# Substitutions in a minibinder against YgiN

Our target is the quinol monooxygenase YgiN from Acidaminobacter.

Target sequence: MIKVVSKNQVPTENIEAFKALAAKMVEETVKEDGCIDYALFEDESNPNVLVFVETWESKAHLEAHFQAPHFKLYVPQMGELRTDKELSILKTV

Starting minibinder: SPSAYLRAFEPVAREIRRRAEALVRLLESGRVSPAEAARRASRILDELFREAERHIEAVRRSGLSEREKERLIEQIEDVKFKVTIYIAKHFSAP

In silico complex, binder last:
């Protein structure tokens, strides 16, 4: 089981566009094999911090996600809307 | 145990990682946009996956025992995954 936390700093003017792309990502990603959980969250105290929290069944399933057509289509567009990112790929202890 | 199959893959993975490291420097210097960097990173990742599959297929066709094949394939996949997460951390947020 792999947990992924993708933290994004998104300027106020880009929040709606980022959320719209994220909704399209969620819609397709939940159909993928090995996707246990995949959703966008907003930091409770900072609406400019938008966080994907994901659970994948295995390393191989996460790798397939990075190769998915919807990933390749939407990720570059989300990249233009944020000013910073931090990705954590976590294993159980 | 050290194997010729793993030793053949490791330099390939290392070179692919170096290309990703160079792309990080281009992104950090502003010479490529985040979207362009993500697209180039995707092509680097595609190459990593193709090379890993080529080396895994060579193991499958070998005369090694099934237990040795499974161990080597797992080792190749671990090397691949380490490069994959490096690329993802720098270029692929969601």
């Amino acid at each position: 089981m792999i947990k992924v936390v993708s933290k994004n700093q998104v300027p106020t003017e880009n929040i709606e566009a980022f959320k719209a792309l994220a909704a399209k990502m969620v819609e397709e990603t939940v159909k993928e094999d090995g996707c246990i959980d995949y959703a966008l969250f907003e930091d409770e105290s900072n609406p400019n911090v938008l966080v994907f929290v994901e659970t994948w069944e295995s390393k191989a399933h996460l790798e397939a996600h990075f190769q998915a057509p919807h990933f390749k289509l939407y990720v570059p567009q989300m990249g233009e809307l944020r000013t910073d990112k931090e990705l954590s790929i976590l294993k159980t202890v | 145990s050290p194997s010729a199959y793993l030793r053949a893959f490791e330099p390939v993975a290392r070179e692919i990682r170096r290309r990703a490291e160079a792309l990080v420097r281009l992104l950090e210097s502003g010479r490529v946009s985040p979207a362009e960097a993500a697209r180039r990173a995707s092509r680097i990742l595609d190459e990593l996956f193709r090379e890993a599959e080529r080396h895994i297929e060579a193991v499958r066709r070998s005369g090694l025992s099934e237990r040795e094949k499974e161990r080597l394939i797992e080792q190749i996949e671990d090397v691949k995954f380490k490069v994959t997460i490096y690329i993802a951390k720098h270029f692929s947020a969601p």

Every structure and every change in binding here is a computer's prediction rather than a measurement.

## Round 1: L45A

We begin in the binder's second helix, where L45 rests against the target's Q67, and shorten it to alanine. Think of L45A as a predicted downgrade from the parent, our name for the best design so far.

Alanine hardly reaches Q67, and the binder's H90 loses its backbone hydrogen bond to target K85. Leucine probably fills space that a methyl group cannot. We keep L45.

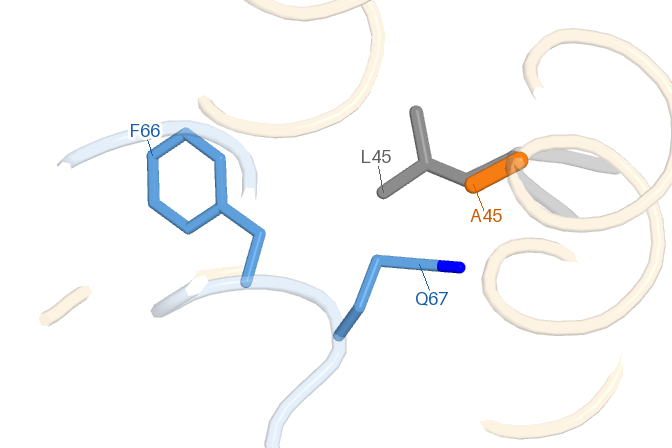
L45A near target F66 and Q67, with the old side chain in gray, the new one in orange and target residues in blue. Only one of the repeated predictions is pictured each time, with dashes for its possible hydrogen bonds; the text goes by what most predictions agree on, which may be fewer bonds.

## Round 2: T84V

In the binder's third helix, T84 lies against target E63 and F66 and hydrogen-bonds to E63. Against the parent, T84V is predicted to make a better binder.

Valine keeps both neighbors but gives up the hydrogen bond, and the one from binder D46 to target Q67 goes too. Valine is about threonine's size, with a methyl replacing the hydroxyl, so the likely benefit is a compact, nonpolar surface beside the F66 ring. This design becomes the parent.

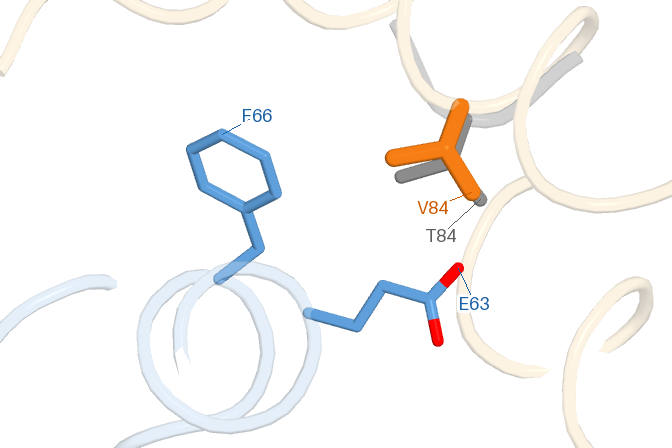
T84V with target E63 and F66.

## Round 3: F49R, H90Y and S92K

Binder F49, in the second helix, leans on target E63 and Q67. In the third helix, H90 makes a backbone hydrogen bond to target K85, and S92 meets target F71. Together, F49R, H90Y and S92K leave the binder much weaker in the prediction.

R49 finds no lasting partner, Y90 only grazes K85, and K92 stays against F71. Binder P34 and A35 also lose contact with target E80 and P76, respectively. Lost packing at 49 may contribute, but we cannot separate the substitutions, and we keep none.

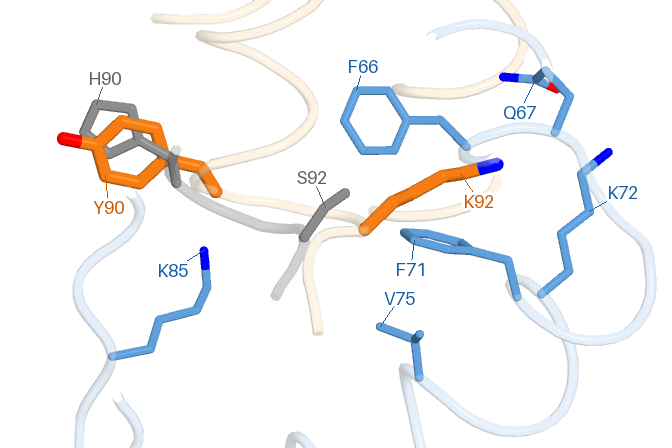
S92K and H90Y with target F66, Q67, F71, K72, V75 and K85.

## Round 4: A35Y

Early in the binder's second helix, A35 touches target P76 and E80, with a backbone hydrogen bond to E80. When we assess A35Y, the binder is predicted to perform about like the parent.

Tyrosine preserves those interactions and also reaches target Q77. There seems to be room for a ring here, but little reward for it. A35 stays.

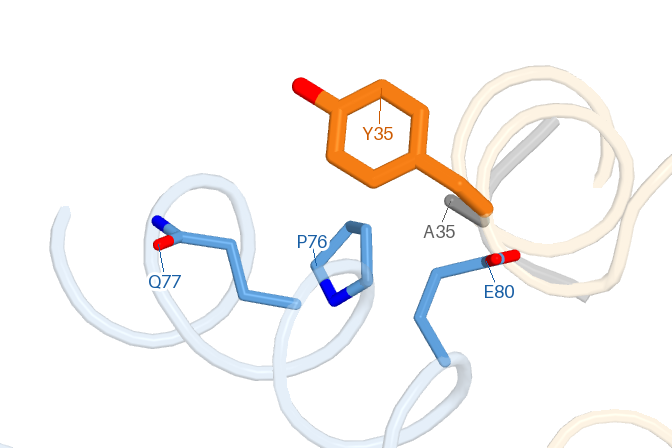
A35Y with target P76, Q77 and E80.

## Round 5: F49L, F81S and F91L

Now take three binder phenylalanines. F49 contacts target E63 and Q67, while in the third helix F81 covers target K59 and E63, and F91 brushes target V75, R82 and K85. With F49L, F81S and F91L under evaluation, the result is a far looser predicted binder than the parent.

L49 retains only Q67, S81 trades its packing for a hydrogen bond to E63, and L91 skims K85. Binder D78 loses its salt bridge to K59, although binder L45 and D46 regain their interactions with Q67. Stripping away so much nonpolar surface is a plausible cause, without singling out any position. The parent stands.

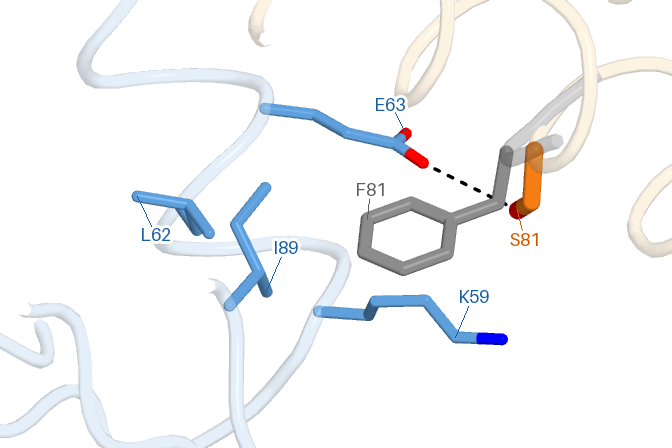
F81S with target K59, L62, E63 and I89.

## Round 6: F91A

Here binder F91 changes alone, giving up the ring that lightly touches target V75, R82 and K85. Think of F91A as roughly neutral for predicted binding.

Alanine makes no consistent contact. Elsewhere, gains such as binder F81 against target L62 accompany losses such as binder S92 against target F71. The ring apparently contributes little to this interface, but with no advantage in removing it, we keep F91.

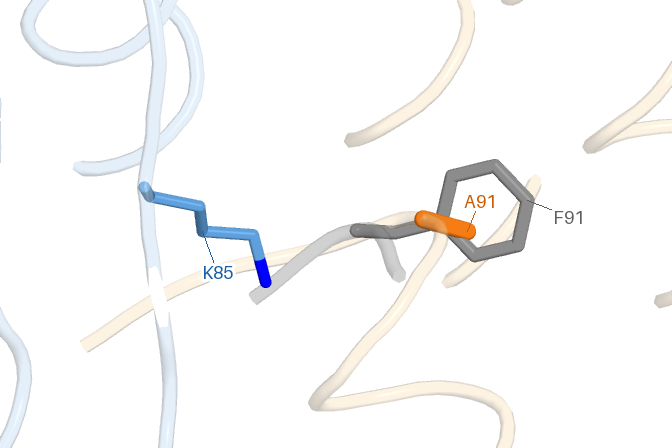
F91A with target K85.

## Round 7: S42T, F81Q and A88L

Binder S42, in the second helix, just reaches target K72. F81 lies over target K59 and E63, and A88, further along the third helix, sits against target F66. Against the parent, S42T, F81Q and A88L are predicted to make a much poorer binder.

The binder's placement is too uncertain for us to read new contacts. Losing the ring at 81 or adding bulk at 88 could matter, but those are guesses. We discard all three.

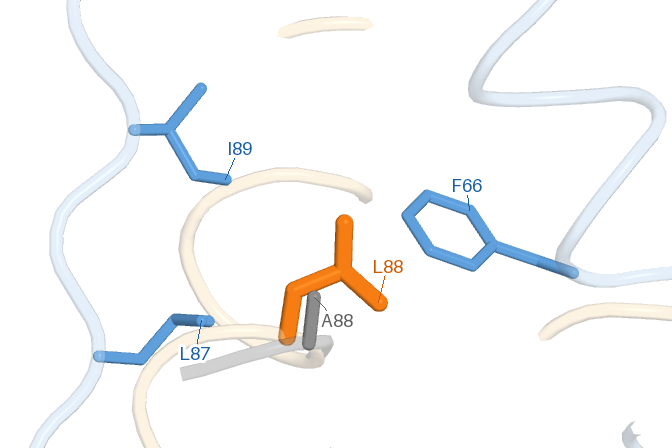
A88L with target F66, L87 and I89.

## Round 8: D78E

Binder D78, in the third helix, forms a salt bridge with target K59. D78E leaves us with a predicted binder about as good as the parent.

Glutamate makes the same bridge. Lysine is flexible, so it can presumably meet an acid of either length. We stay with D78.

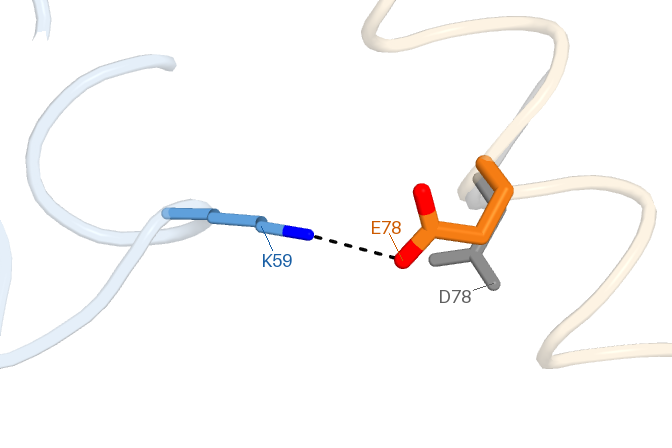
D78E with target K59.

## Round 9: A88K

Next we replace binder A88, whose methyl group touches target F66, with lysine. When we assess A88K, the binder is predicted to underperform the parent by a wide margin.

Lysine still contacts F66, but the binder shifts. Its F81 picks up target L62, while its P34 and A35 let go of target E80 and P76, including the backbone hydrogen bond. A long, charged side chain probably cannot fit here without displacing the binder. A88 remains.

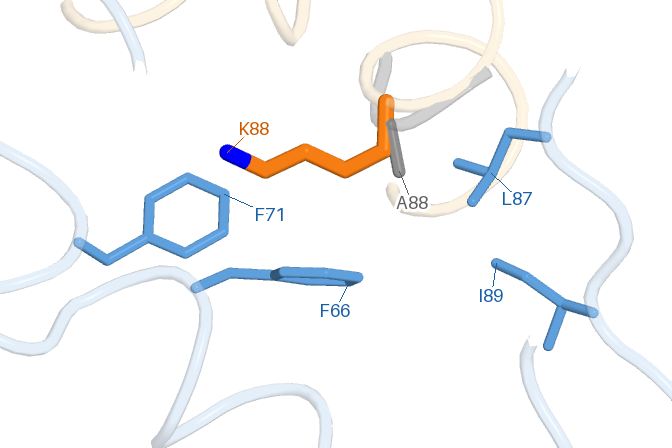
A88K with target F66, F71, L87 and I89.

## Round 10: V84H

We return to binder V84, nestled against target E63 and F66. This time the substitution is V84H, and the model gives a far looser binder than the parent.

Histidine touches both residues and restores a hydrogen bond to E63. Binder F81 gains target L62, but P34 loses target E80, and H90 loses its bond to target K85. Both threonine and histidine bond to E63, and both trail valine, which suggests that a small nonpolar fit matters more here. We keep V84.

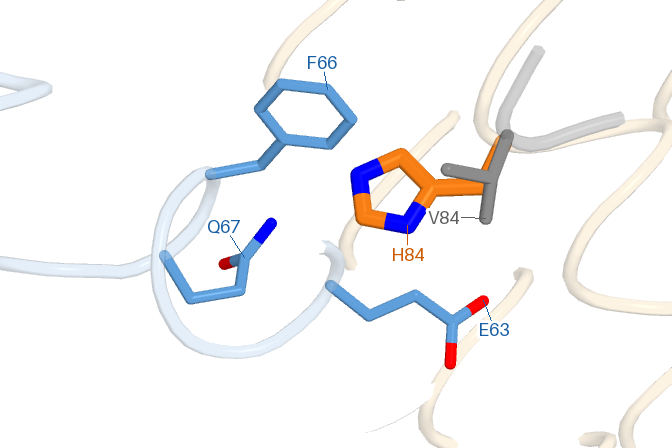
V84H with target E63, F66 and Q67.

## Round 11: A88Q

Now binder A88, beside target F66, becomes glutamine, which is polar but uncharged. Think of A88Q as a downgrade in predicted binding.

Glutamine maintains the F66 contact, so the contacts alone do not explain the drop. The penalty is smaller than lysine's, but it shows up without a charge, pointing toward size or polarity. Alanine stays.

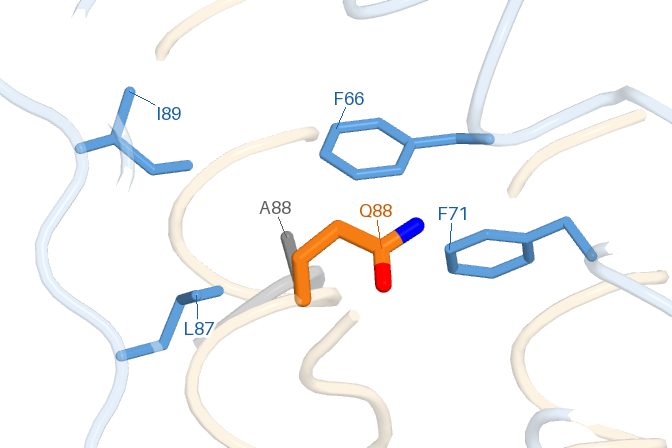
A88Q with target F66, F71, L87 and I89.

## Round 12: F49M

Binder F49 lays its ring against target E63 and Q67. Against the parent, F49M is predicted to give a better binder.

Methionine holds both contacts. Nearby, binder L45 now meets target F66, and binder D46 recovers its hydrogen bond to Q67. A flexible nonpolar chain may let the second helix settle against the target more comfortably than a rigid ring does. We carry M49 forward alongside V84.

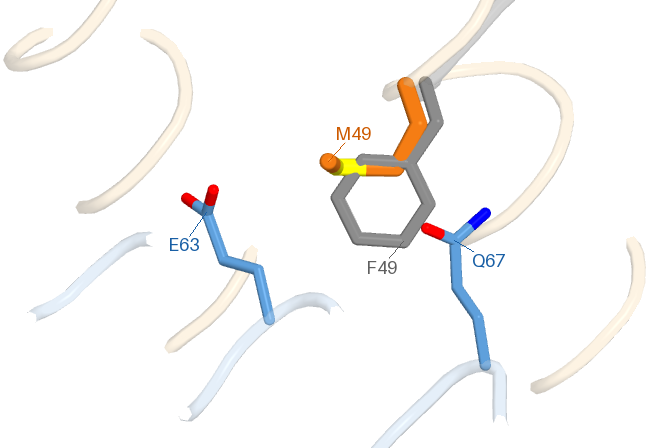
F49M with target E63 and Q67.

## Round 13: D46N

In the second helix, binder D46 hydrogen-bonds to target Q67 and forms a salt bridge with target K72. D46N leaves the binder much weaker in the model.

Asparagine makes only glancing contact with either partner. Because it keeps nearly the same shape while dropping the charge, we can reasonably infer that the carboxylate is what counts. We keep D46.

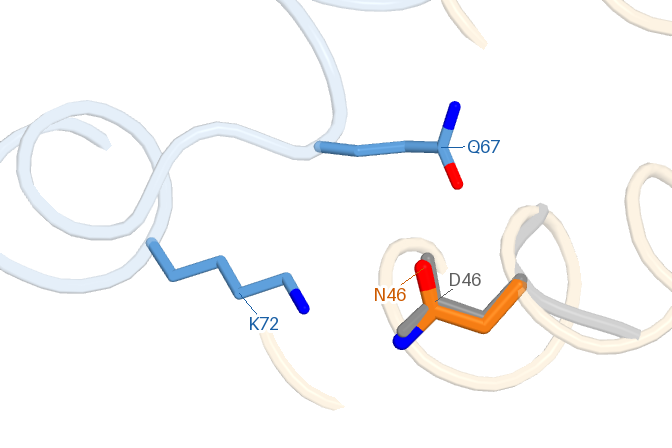
D46N with target Q67 and K72.

## Round 14: A88L

Leucine now replaces binder A88 on its own, offering a larger nonpolar group where the methyl meets target F66. Assessed this way, A88L is predicted to fall far short of the parent.

Leucine touches F66, but the hydrogen bonds from binder D46 to target Q67 and from binder H90 to target K85 disappear. Charged, polar and nonpolar replacements have all fared worse than alanine, so limited space is the simplest explanation. A88 is retained.

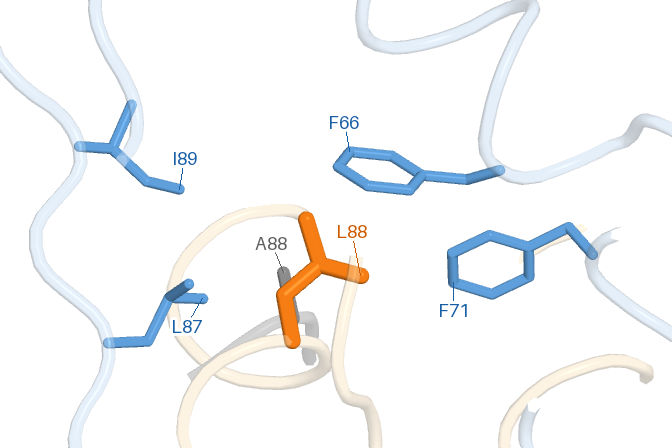
A88L with target F66, F71, L87 and I89.

## Round 15: E66R, S92F and P94V

The binder's own E66, in its third helix, has no regular target partner. Its S92 touches target F71, and its terminal P94 rests on target F52 and M78. Evaluating E66R, S92F and P94V together, we get a tighter predicted binder than the parent.

R66 still has no stable contact. F92 meets both target F66 and F71, while V94 keeps F52 and M78, adds target V75, and makes a backbone hydrogen bond to target S6. Binder S42 also settles against target K72. Fuller hydrophobic packing is a likely reason, and replacing proline frees a backbone NH, but no substitution can claim the gain alone. All three enter the parent.

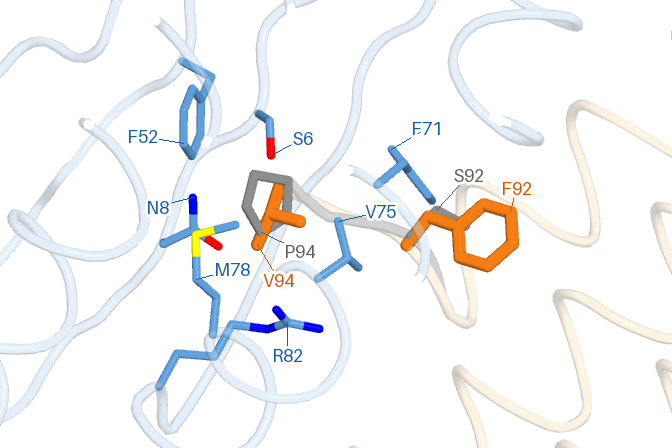
P94V and S92F with target S6, N8, F52, F71, V75, M78 and R82.

## Round 16: D46P

We come back to binder D46, with its hydrogen bond to target Q67 and salt bridge to target K72. Think of D46P as a predicted step down in binding.

Proline merely brushes Q67. Like asparagine, it cannot pair with the lysine's charge, and it may also strain the helix. The contacts do not tell us why its penalty is milder than asparagine's, though the parents differ. D46 stays.

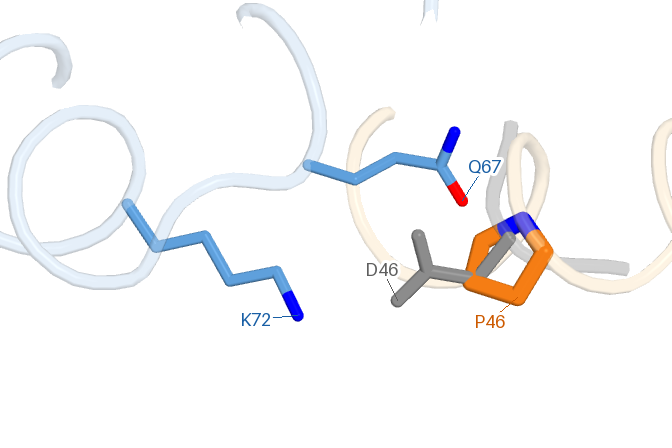
D46P with target Q67 and K72.

## Round 17: K80M, K89R and F91E

These positions all lie in the binder's third helix. K80 forms a salt bridge with target E63, K89 lies against target L87 with a backbone hydrogen bond to target K85, and F91 grazes target R82 and K85. Against the parent, K80M, K89R and F91E are predicted to make a far poorer binder.

M80 scarcely reaches E63, R89 keeps the backbone bond but loses L87, and E91 finds no steady partner. Binder A93 and V94 also lose their backbone hydrogen bonds to target S6. The missing salt bridge and loosened tail could both contribute, but we cannot apportion the loss. None is kept.

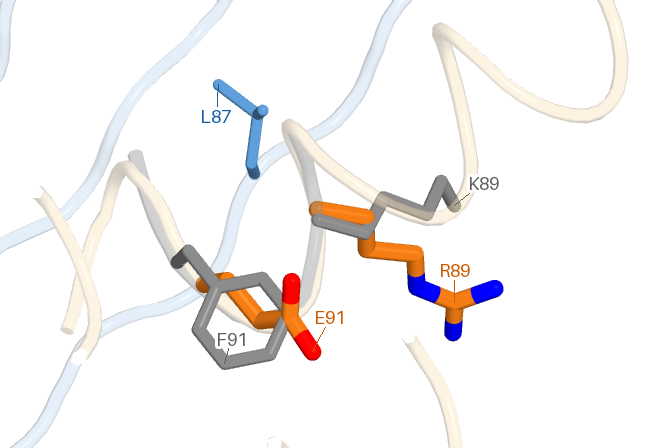
K89R and F91E with target L87.

## Round 18: A35Y

We try tyrosine again in the current parent, where binder A35 still touches target P76 and E80 and bonds to E80 through its backbone. A35Y leaves predicted binding about where it was.

Once more, tyrosine preserves those interactions and adds target Q77. An extra contact at the edge of the interface seems to buy little, and we keep alanine.

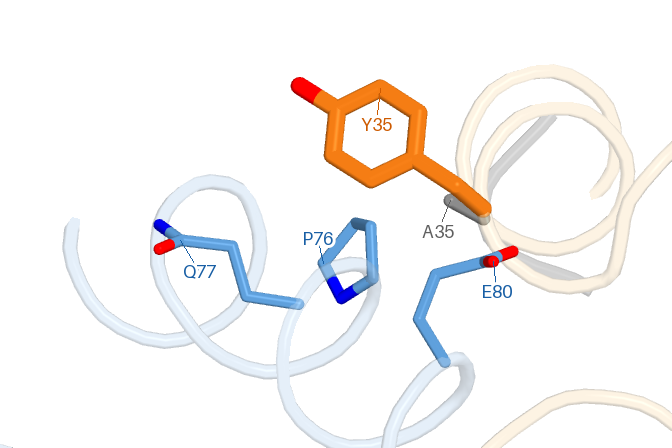
A35Y with target P76, Q77 and E80.

## What the predictions favor against YgiN

The best design overall carries F49M, E66R, T84V, S92F and P94V. It is predicted to bind far better than the starting design, with a confidently modelled interface.

Final minibinder: SPSAYLRAFEPVAREIRRRAEALVRLLESGRVSPAEAARRASRILDELMREAERHIEAVRRSGLSRREKERLIEQIEDVKFKVVIYIAKHFFAV

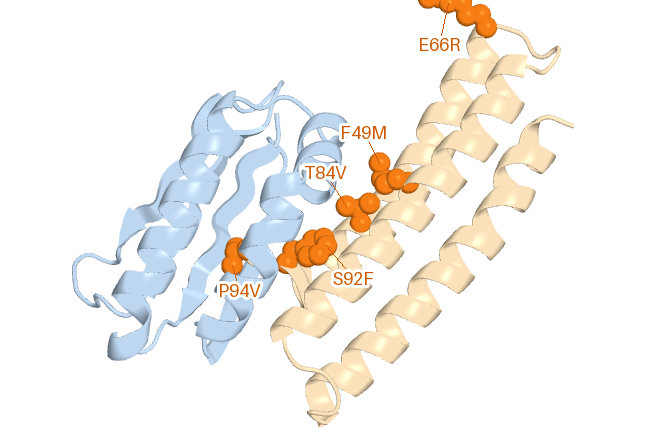
The whole final complex, with the target in pale blue, the binder in pale orange and the side chains that differ from the start as orange spheres.

So what does this target want? The predictions favor nonpolar side chains of the right size along the target helix bearing E63, F66 and Q67. On the binder, that means leucine at 45, flexible methionine at 49, compact valine at 84 and little alanine at 88. The best design also keeps F81 over target K59, E63 and I89, and uses F92 and V94 to reach the hydrophobic surface formed by target F66, F71, F52, V75 and M78. Those three positions were changed only in combinations, so their individual worth is less certain.

Around that packing, the predictions favor complementary charges, most clearly aspartate at binder position 46 facing target Q67 and K72. Either acid serves at 78 opposite target K59. Binder K80 pairs with target E63, though it was never tested alone, and the binder's tail makes backbone hydrogen bonds to the target's strand residues S6 and K85.

A larger side chain at binder position 35 or a smaller one at 91 makes little predicted difference. What the predictions advise against is enlarging 88, trimming 45 to alanine, removing the charge at 46, or giving up the nonpolar fit at 84 for a hydrogen bond.